A proline on a helix, flanked by phenylalanines and a turn away from a glutamate, marked the binding site on the target, a heavy-metal chelation domain-containing protein from Betaproteobacteria. Every structure and binding outcome described here came from computation, not experiment.

Target sequence: MASPVRNWLCEAARRIDAALGPARVARIVLPPLVDQPGKEGEFCAVQLDDGSVGLAFTLLDGTLAALHARGATTGAAALGLVGGYATGDGAARALGLAAINALTRRLFDRAGFVPGDSTDSFGSLALKAGDRLGMIGHFTPLIEQARALGIPVTVLELKAELVREEAGLVVTLDAQRLAGCNKIVSTSTLLLNDTFERVSEAWRGAEAVAIVGPSAGCPPDAFFAAGVSAVGTAWVAEADAFLARVAAGEKWGETSRKVTLTPQRYPGLDALLDKVGRS

Starting minibinder, 71 residues: MTNDEIPDKYVEVALALRGLHEFIQELYDSGSISKETFKEARSKFAEAVLLAFSIYEKAMGFDIIAHIERP

Co-folded model of the target and the binder:
Amino acid sequence: MASPVRNWLCEAARRIDAALGPARVARIVLPPLVDQPGKEGEFCAVQLDDGSVGLAFTLLDGTLAALHARGATTGAAALGLVGGYATGDGAARALGLAAINALTRRLFDRAGFVPGDSTDSFGSLALKAGDRLGMIGHFTPLIEQARALGIPVTVLELKAELVREEAGLVVTLDAQRLAGCNKIVSTSTLLLNDTFERVSEAWRGAEAVAIVGPSAGCPPDAFFAAGVSAVGTAWVAEADAFLARVAAGEKWGETSRKVTLTPQRYPGLDALLDKVGRS
Amino acid sequence: MTNDEIPDKYVEVALALRGLHEFIQELYDSGSISKETFKEARSKFAEAVLLAFSIYEKAMGFDIIAHIERP
Repeated sequence: MASPVRNWLCEAARRIDAALGPARVARIVLPPLVDQPGKEGEFCAVQLDDGSVGLAFTLLDGTLAALHARGATTGAAALGLVGGYATGDGAARALGLAAINALTRRLFDRAGFVPGDSTDSFGSLALKAGDRLGMIGHFTPLIEQARALGIPVTVLELKAELVREEAGLVVTLDAQRLAGCNKIVSTSTLLLNDTFERVSEAWRGAEAVAIVGPSAGCPPDAFFAAGVSAVGTAWVAEADAFLARVAAGEKWGETSRKVTLTPQRYPGLDALLDKVGRS
Repeated sequence: MTNDEIPDKYVEVALALRGLHEFIQELYDSGSISKETFKEARSKFAEAVLLAFSIYEKAMGFDIIAHIERP
């Protein structure tokens, strides 16, 4: 199906590559295949020939196994992977998004743009009495905080077996039910499962909308235009150590910073491209 | 306690806080505590909920955004 946000991100990547010169893939690093119940938050990484790294989530339905079976291609053009985000299967989409994120990091570095450190993990939602929290994905500790404060929670999920209703909690497949929420937090995996446009229509009236996750390292222009107020993502600080930890299946957070992009502080893709064009 | 256990342990704490909320409300509804005591308890309860999450957030660091259970 057509996805305007996915098409926009692919075009942003092409514009970045045109402005900075063609990037090549230096490494593709996959976490190990593991058979551990409850394993969450596993990411693959693409490193470009200038050292820039981008991540994408790998634990959607069989994606990691497919990535391992696919094998790595190095030396190829980064835009070849980007094309897979537009038209590929789950594995190709993950690699394509990681490549877009790597190209975005390259642009930010060349333009001298450094996002601010995150002050909290969820886009400064500042939950209070009277709020109605929407959640894309299921984050049990945040759900339980909201419920303890008497804040009703609506969770959008993709799997019917997760649907339930309890006092103060609705877990639903129906994105339109987010329209009643004034505060919304979303996993960045919506960039991989083609739900952005449907979900974004439901959140337009919200006071605050945050997208959080390492897969959201891409230019946020289209997210901000759709009403997103903050994007929280990973900023790889120690690339060699980070990649070694990904390959080993180890926690990599100490090699990265949590950063936040907001419409107030982000200059815009066009402005960043203009800046590197004058260099 | 291992880093993998922290989210489940926080959920246990949050459930206990809901139990405390219910207890405070029941004492007030039954007349076992004054309105002034109830108001103070409710205020401190909200502070405890926020504190518990703040500590959990600090303990999880970067890993908190990786614990989204189901995309």

Each candidate carried mutations in the binder and was compared with the baseline, the best design so far, initially the starting sequence.

## Candidate 1: F53->M

F53, in binder helix 2, packed against target F122, P141, L142 and Q145. With F53->M, predicted binding dropped sharply. No reliable complex was obtained, but flexible methionine probably could not replace a flat ring in this largely nonpolar patch. F53 was retained.

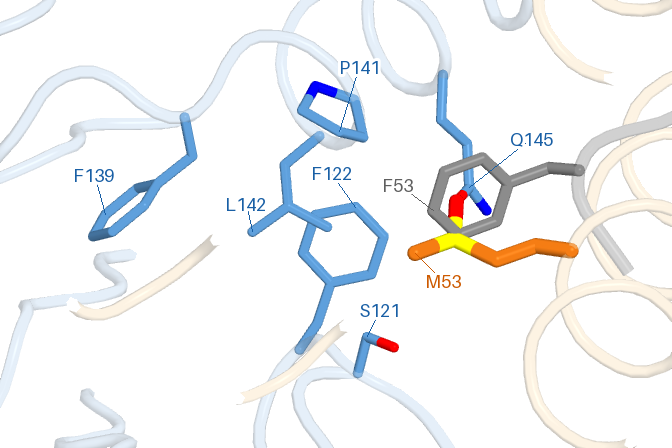
F53->M beside target F122, P141, L142 and Q145, with the old side chain gray, the new one orange and target residues blue. Each close-up shows one of several predicted models, with close polar atoms joined by dashes; the discussion ignores those that don't recur across predictions.

## Candidate 2: Y10->L

Y10, in binder helix 1, rested on target P141. Y10->L greatly decreased predicted affinity and was discarded. The binder could not be placed with confidence. Aromatic rings stack well on proline, and leucine likely lacked the necessary flat face.

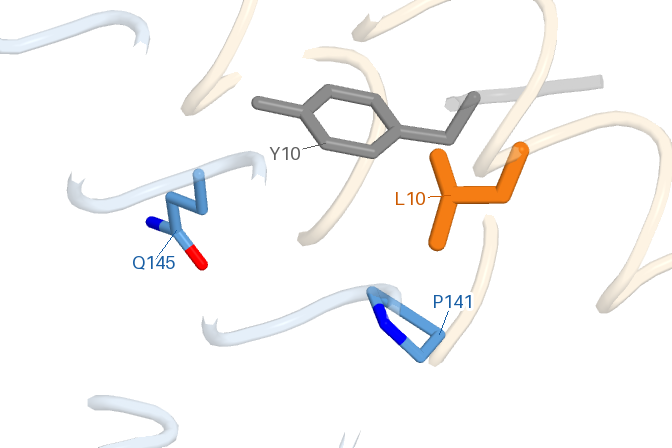
Y10->L beside target P141 and Q145.

## Candidate 3: A14->N and G61->W

Binder A14, in helix 1, touched target E144, while the backbone of loop residue G61 hydrogen-bonded to target K258. With A14->N and G61->W, modeled engagement fell far below the baseline, which stood. The binding geometry was uncertain. Either larger side chain might have crowded the interface, but their effects were not separated.

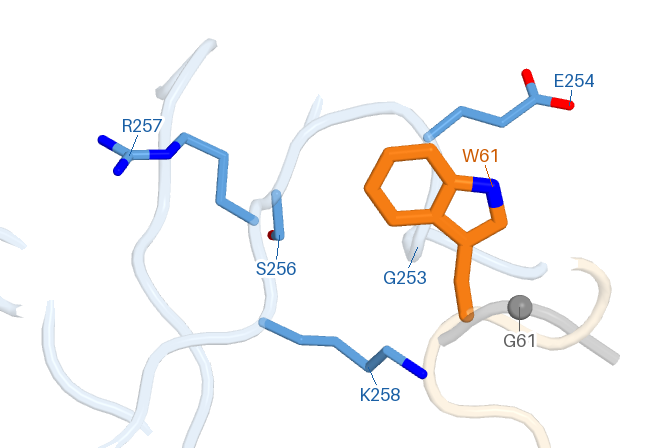
G61->W near target G253, S256, R257 and K258.

## Candidate 4: H67->Y

H67, in binder helix 3, hydrogen-bonded to target E40. After H67->Y, the binder was predicted to bind far worse, so histidine stayed. No dependable pose emerged; tyrosine may have been too long for the space.

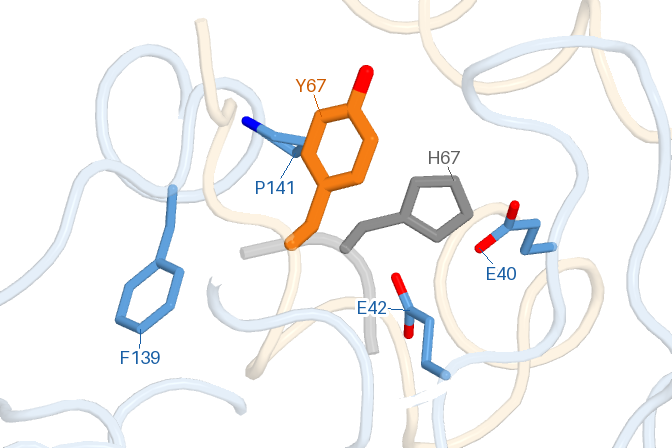
H67->Y with target E40, E42, F139 and P141.

## Candidate 5: Y56->L

Y56, in binder helix 2, lay against target F139 and P141. In the model, Y56->L appeared to impair binding severely, and it was rejected. The new contacts were unresolved, but as at position 10, the proline's surroundings seemed to need an aromatic partner.

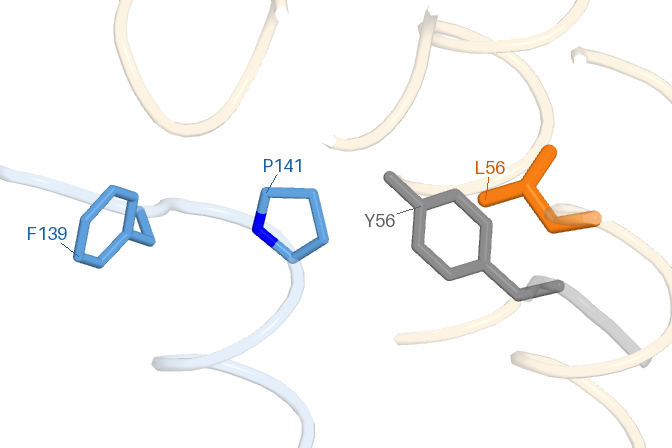
Y56->L beside target F139 and P141.

## Candidate 6: I65->M

I65, in binder helix 3, only grazed target S121, V212, G213 and P214. When I65->M was tried, predicted binding dropped, and the baseline was unchanged. No trustworthy complex resulted, and the faint original contacts did not explain the loss.

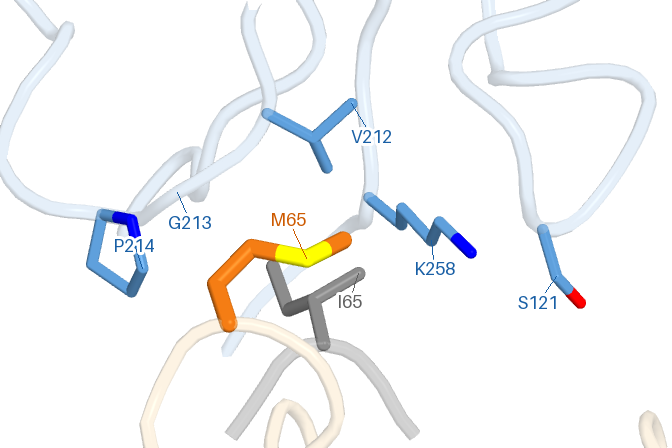
I65->M near target S121, V212, G213 and P214.

## Candidate 7: Y10->L and R18->T

In binder helix 1, Y10 contacted target P141, while R18 formed a salt bridge with target E144 and packed against A148 and the like-charged R147. Together, Y10->L and R18->T greatly decreased predicted affinity, and neither was kept. The pose was uncertain. Because Y10->L alone had already caused a large loss, the cost of removing the salt bridge remained unknown.

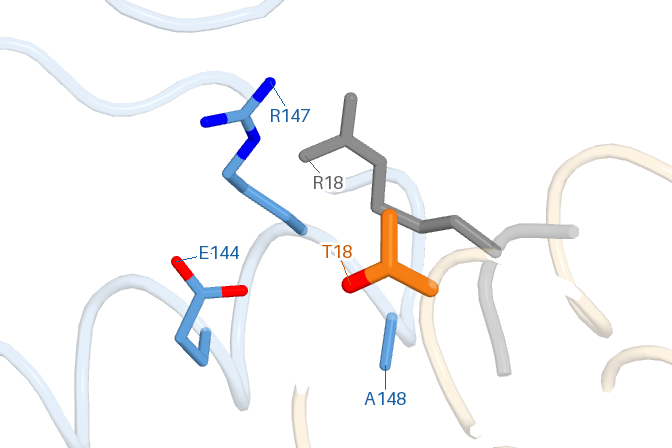
R18->T with target E144, R147 and A148.

## Candidate 8: F62->W and R70->Q

In binder helix 3, F62 packed against target A234, W252, G253, R257 and K258, and R70 brushed target G137, H138 and E157. F62->W with R70->Q reduced modeled engagement, and both were discarded.

W62 reached toward target V212, G213, P214 and T233 but left G253 and R257, while Q70 made only glancing contacts. Binder E57 gained a salt bridge to target K258, and binder D4 lost its bridge to K251. The larger ring may have shifted the binder.

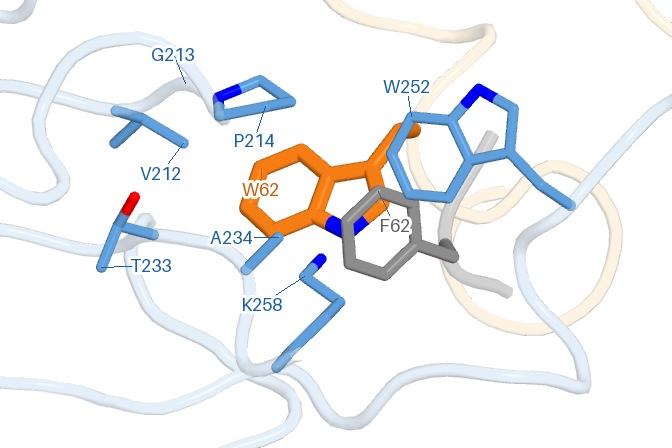
F62->W among target V212, P214, A234, W252 and K258.

## Candidate 9: F62->W

Binder F62, beside target A234, W252, G253, R257 and K258, was next mutated alone. With F62->W, the binder ended up binding worse in the prediction, so the baseline stood. W62 again traded target G253 and R257 for P214 and T233, and binder G61 lost its backbone hydrogen bond to target K258. Added bulk apparently did not suit this position.

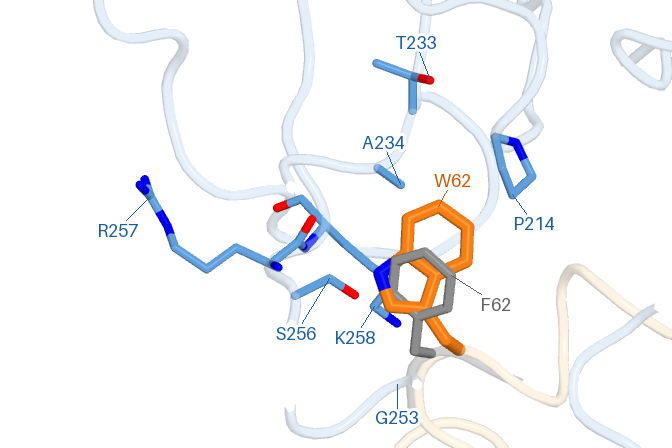
F62->W near target P214, T233, G253, R257 and K258.

## Candidate 10: L15->N and F53->V

Binder L15, in helix 1, lightly touched target E144, and F53 sat against target F122, P141, L142 and Q145. Modeled together, L15->N and F53->V appeared to impair binding severely and were rejected. No convincing pose was found. Loss of the F53 ring was a plausible cause, given candidate 1, although L15->N could have contributed.

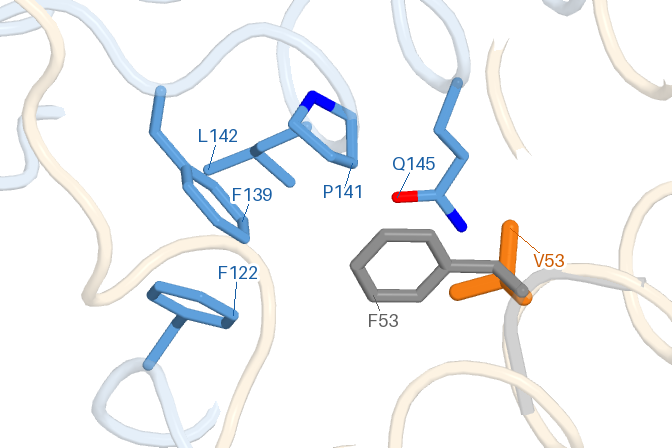
F53->V, laid onto the earlier design's pose, with target F122, P141, L142 and Q145.

## Candidate 11: L15->R and F62->N

Binder L15 scarcely reached target E144, whereas F62 contacted target A234, W252, G253, R257 and K258. With L15->R and F62->N, predicted binding rose sharply, and this candidate became the baseline.

R15 formed a salt bridge with target E144, and N62 hydrogen-bonded to the target backbone at G253 and S256. Binder D63 exchanged its salt bridge to target K251 for a hydrogen bond to the G253 backbone. Binder A66 gained contact with target F43, and binder G61 lost its bond to K258. Both mutations plausibly supplied polar partners for polar target groups, but neither was tested alone.

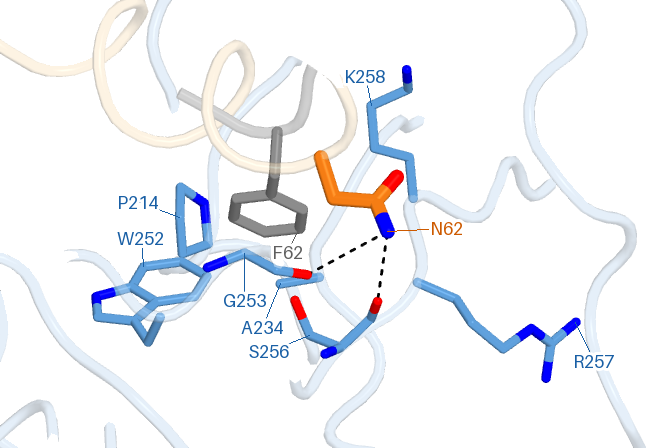
F62->N beside target G253, S256, R257 and K258.

## Candidate 12: I65->L

In this baseline, binder I65 packed against target V212, G213, P214, T233 and A234. I65->L did not appreciably alter predicted affinity and was not adopted. Leucine gave up target V212 and G213 and reached K258, apparently an even trade between side chains of equal size.

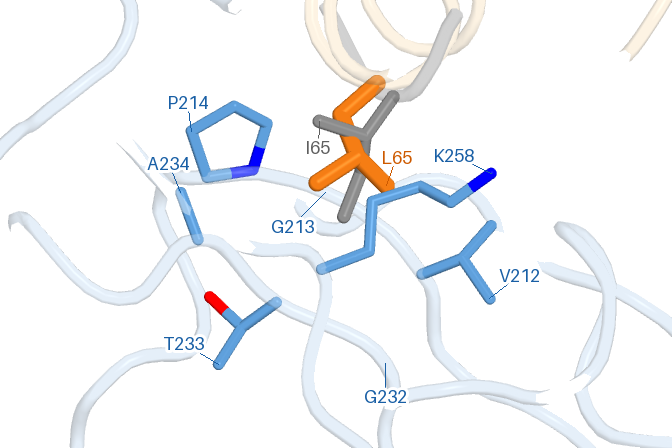
I65->L among target V212, P214, T233, A234 and K258.

## Candidate 13: L50->N

L50, in binder helix 2, made marginal contact with target Q145 and L149. L50->N improved modeled engagement and entered the baseline. N50 hydrogen-bonded to target Q145, suggesting that an amide served better here than a loosely packed leucine. Binder E69 also gained contact with target S215, although binder V11, F45 and I68 lost some packing.

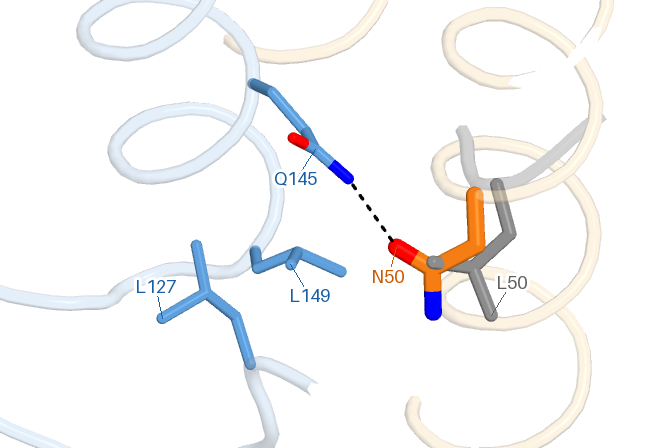
L50->N with target L127, Q145 and L149.

## Candidate 14: I65->L

Binder I65 now touched target V212, G213, P214, T233 and W252. With I65->L in this background, the binder was predicted to bind about as well as before, and isoleucine stayed. L65 again met target P214, T233, A234 and K258, while binder I64 and A66 lost contact with K258 and W252, respectively. Either branched side chain seemed adequate.

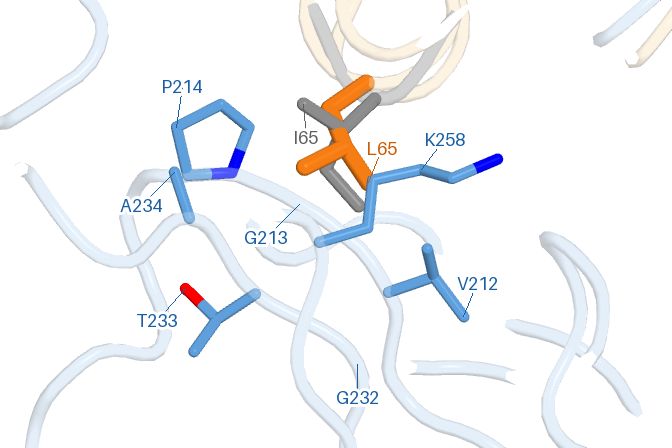
I65->L near target G213, P214, T233, A234 and K258.

## Candidate 15: D63->N and P71->H

Binder D63, in helix 3, touched target K251 and hydrogen-bonded to the G253 backbone, and the binder's terminal P71 rested on target F57. In the model, D63->N with P71->H appeared to enhance binding, and both were carried forward.

N63 preserved the aspartate's contacts. H71 packed against target H138 and F139 and made a backbone-to-backbone hydrogen bond with H138, while binder D4 moved near the like-charged target E40. The new terminal contacts might explain the gain, but the mutations were not separated.

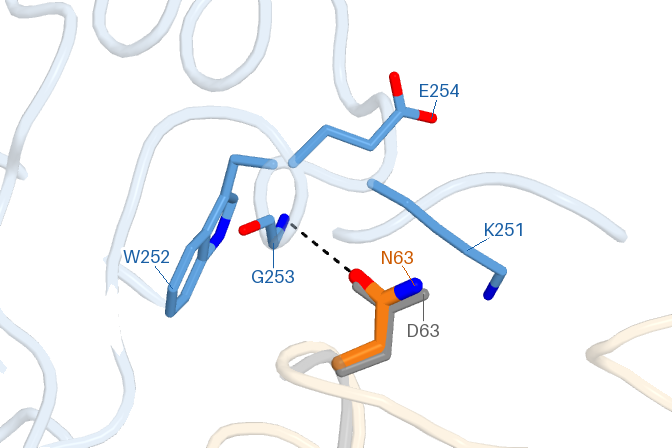
D63->N beside target K251, W252, G253 and E254.

## Candidate 16: F45->N

F45, in binder helix 2, only skimmed target A148. With F45->N, predicted binding rose, giving a new baseline. N45 touched A148 just as lightly, so local contacts did not explain the gain. The binder may have settled differently, since Y10 gained a hydrogen bond to the backbone of target P141 and V49 gained contact with target Q145.

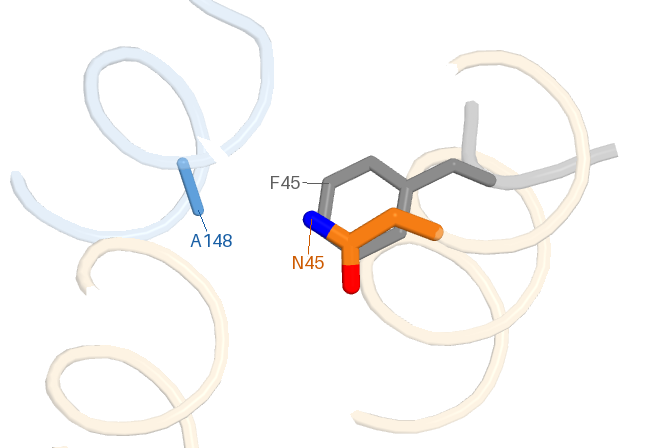
F45->N beside target A148.

## Candidate 17: I64->Y

I64, in binder helix 3, lay against target S121 and K258. I64->Y decreased predicted affinity and was discarded. Y64 contacted target F122 and K258, while binder E57 lost a hydrogen bond to target S121 and approached the like-charged D120. The ring probably disturbed this polar arrangement, outweighing a new bond from binder N62 to the K258 backbone.

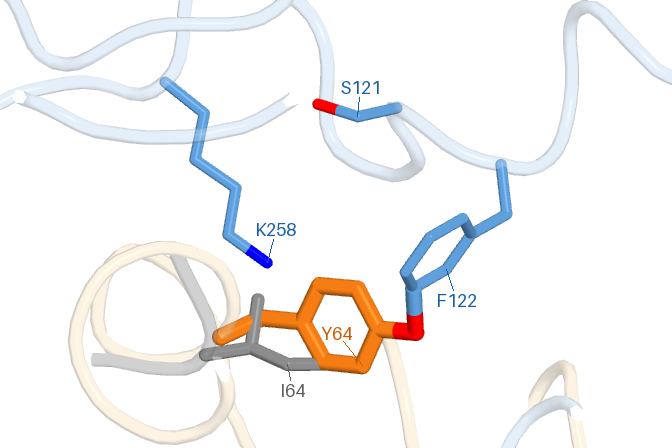
I64->Y with target S121, F122 and K258.

## Final design and target preferences

Candidate 16 was the best design, with predicted binding far better than the start. It carried L15->R, F45->N, L50->N, F62->N, D63->N and P71->H.

Final sequence: MTNDEIPDKYVEVARALRGLHEFIQELYDSGSISKETFKEARSKNAEAVNLAFSIYEKAMGNNIIAHIERH

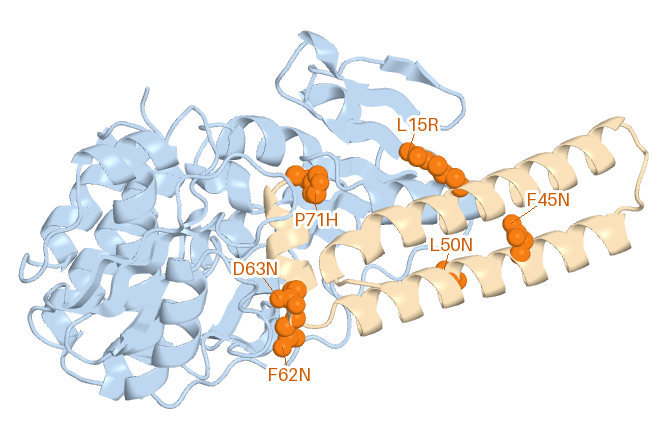
The final complex, with the target pale blue, the binder pale orange and side chains that differ from the start as orange spheres.

The predictions favored aromatic binder residues at 10, 53 and 56, surrounding target P141 and the nearby F122 and F139. Around this core, they favored asparagine at 50, facing target Q145, and at the lightly engaged position 45. Arginine at 15, joining binder R18 at target E144, was favored together with asparagine at 62, which bonded to the target backbone. Asparagine at 63 and histidine at 71 were likewise supported only as a pair. Position 65 accepted isoleucine or leucine against target P214.

The predictions argued against replacing the core rings with aliphatic side chains, against methionine at 65, and against bulkier rings along helix 3, namely tryptophan at 62 and tyrosine at 64 or 67.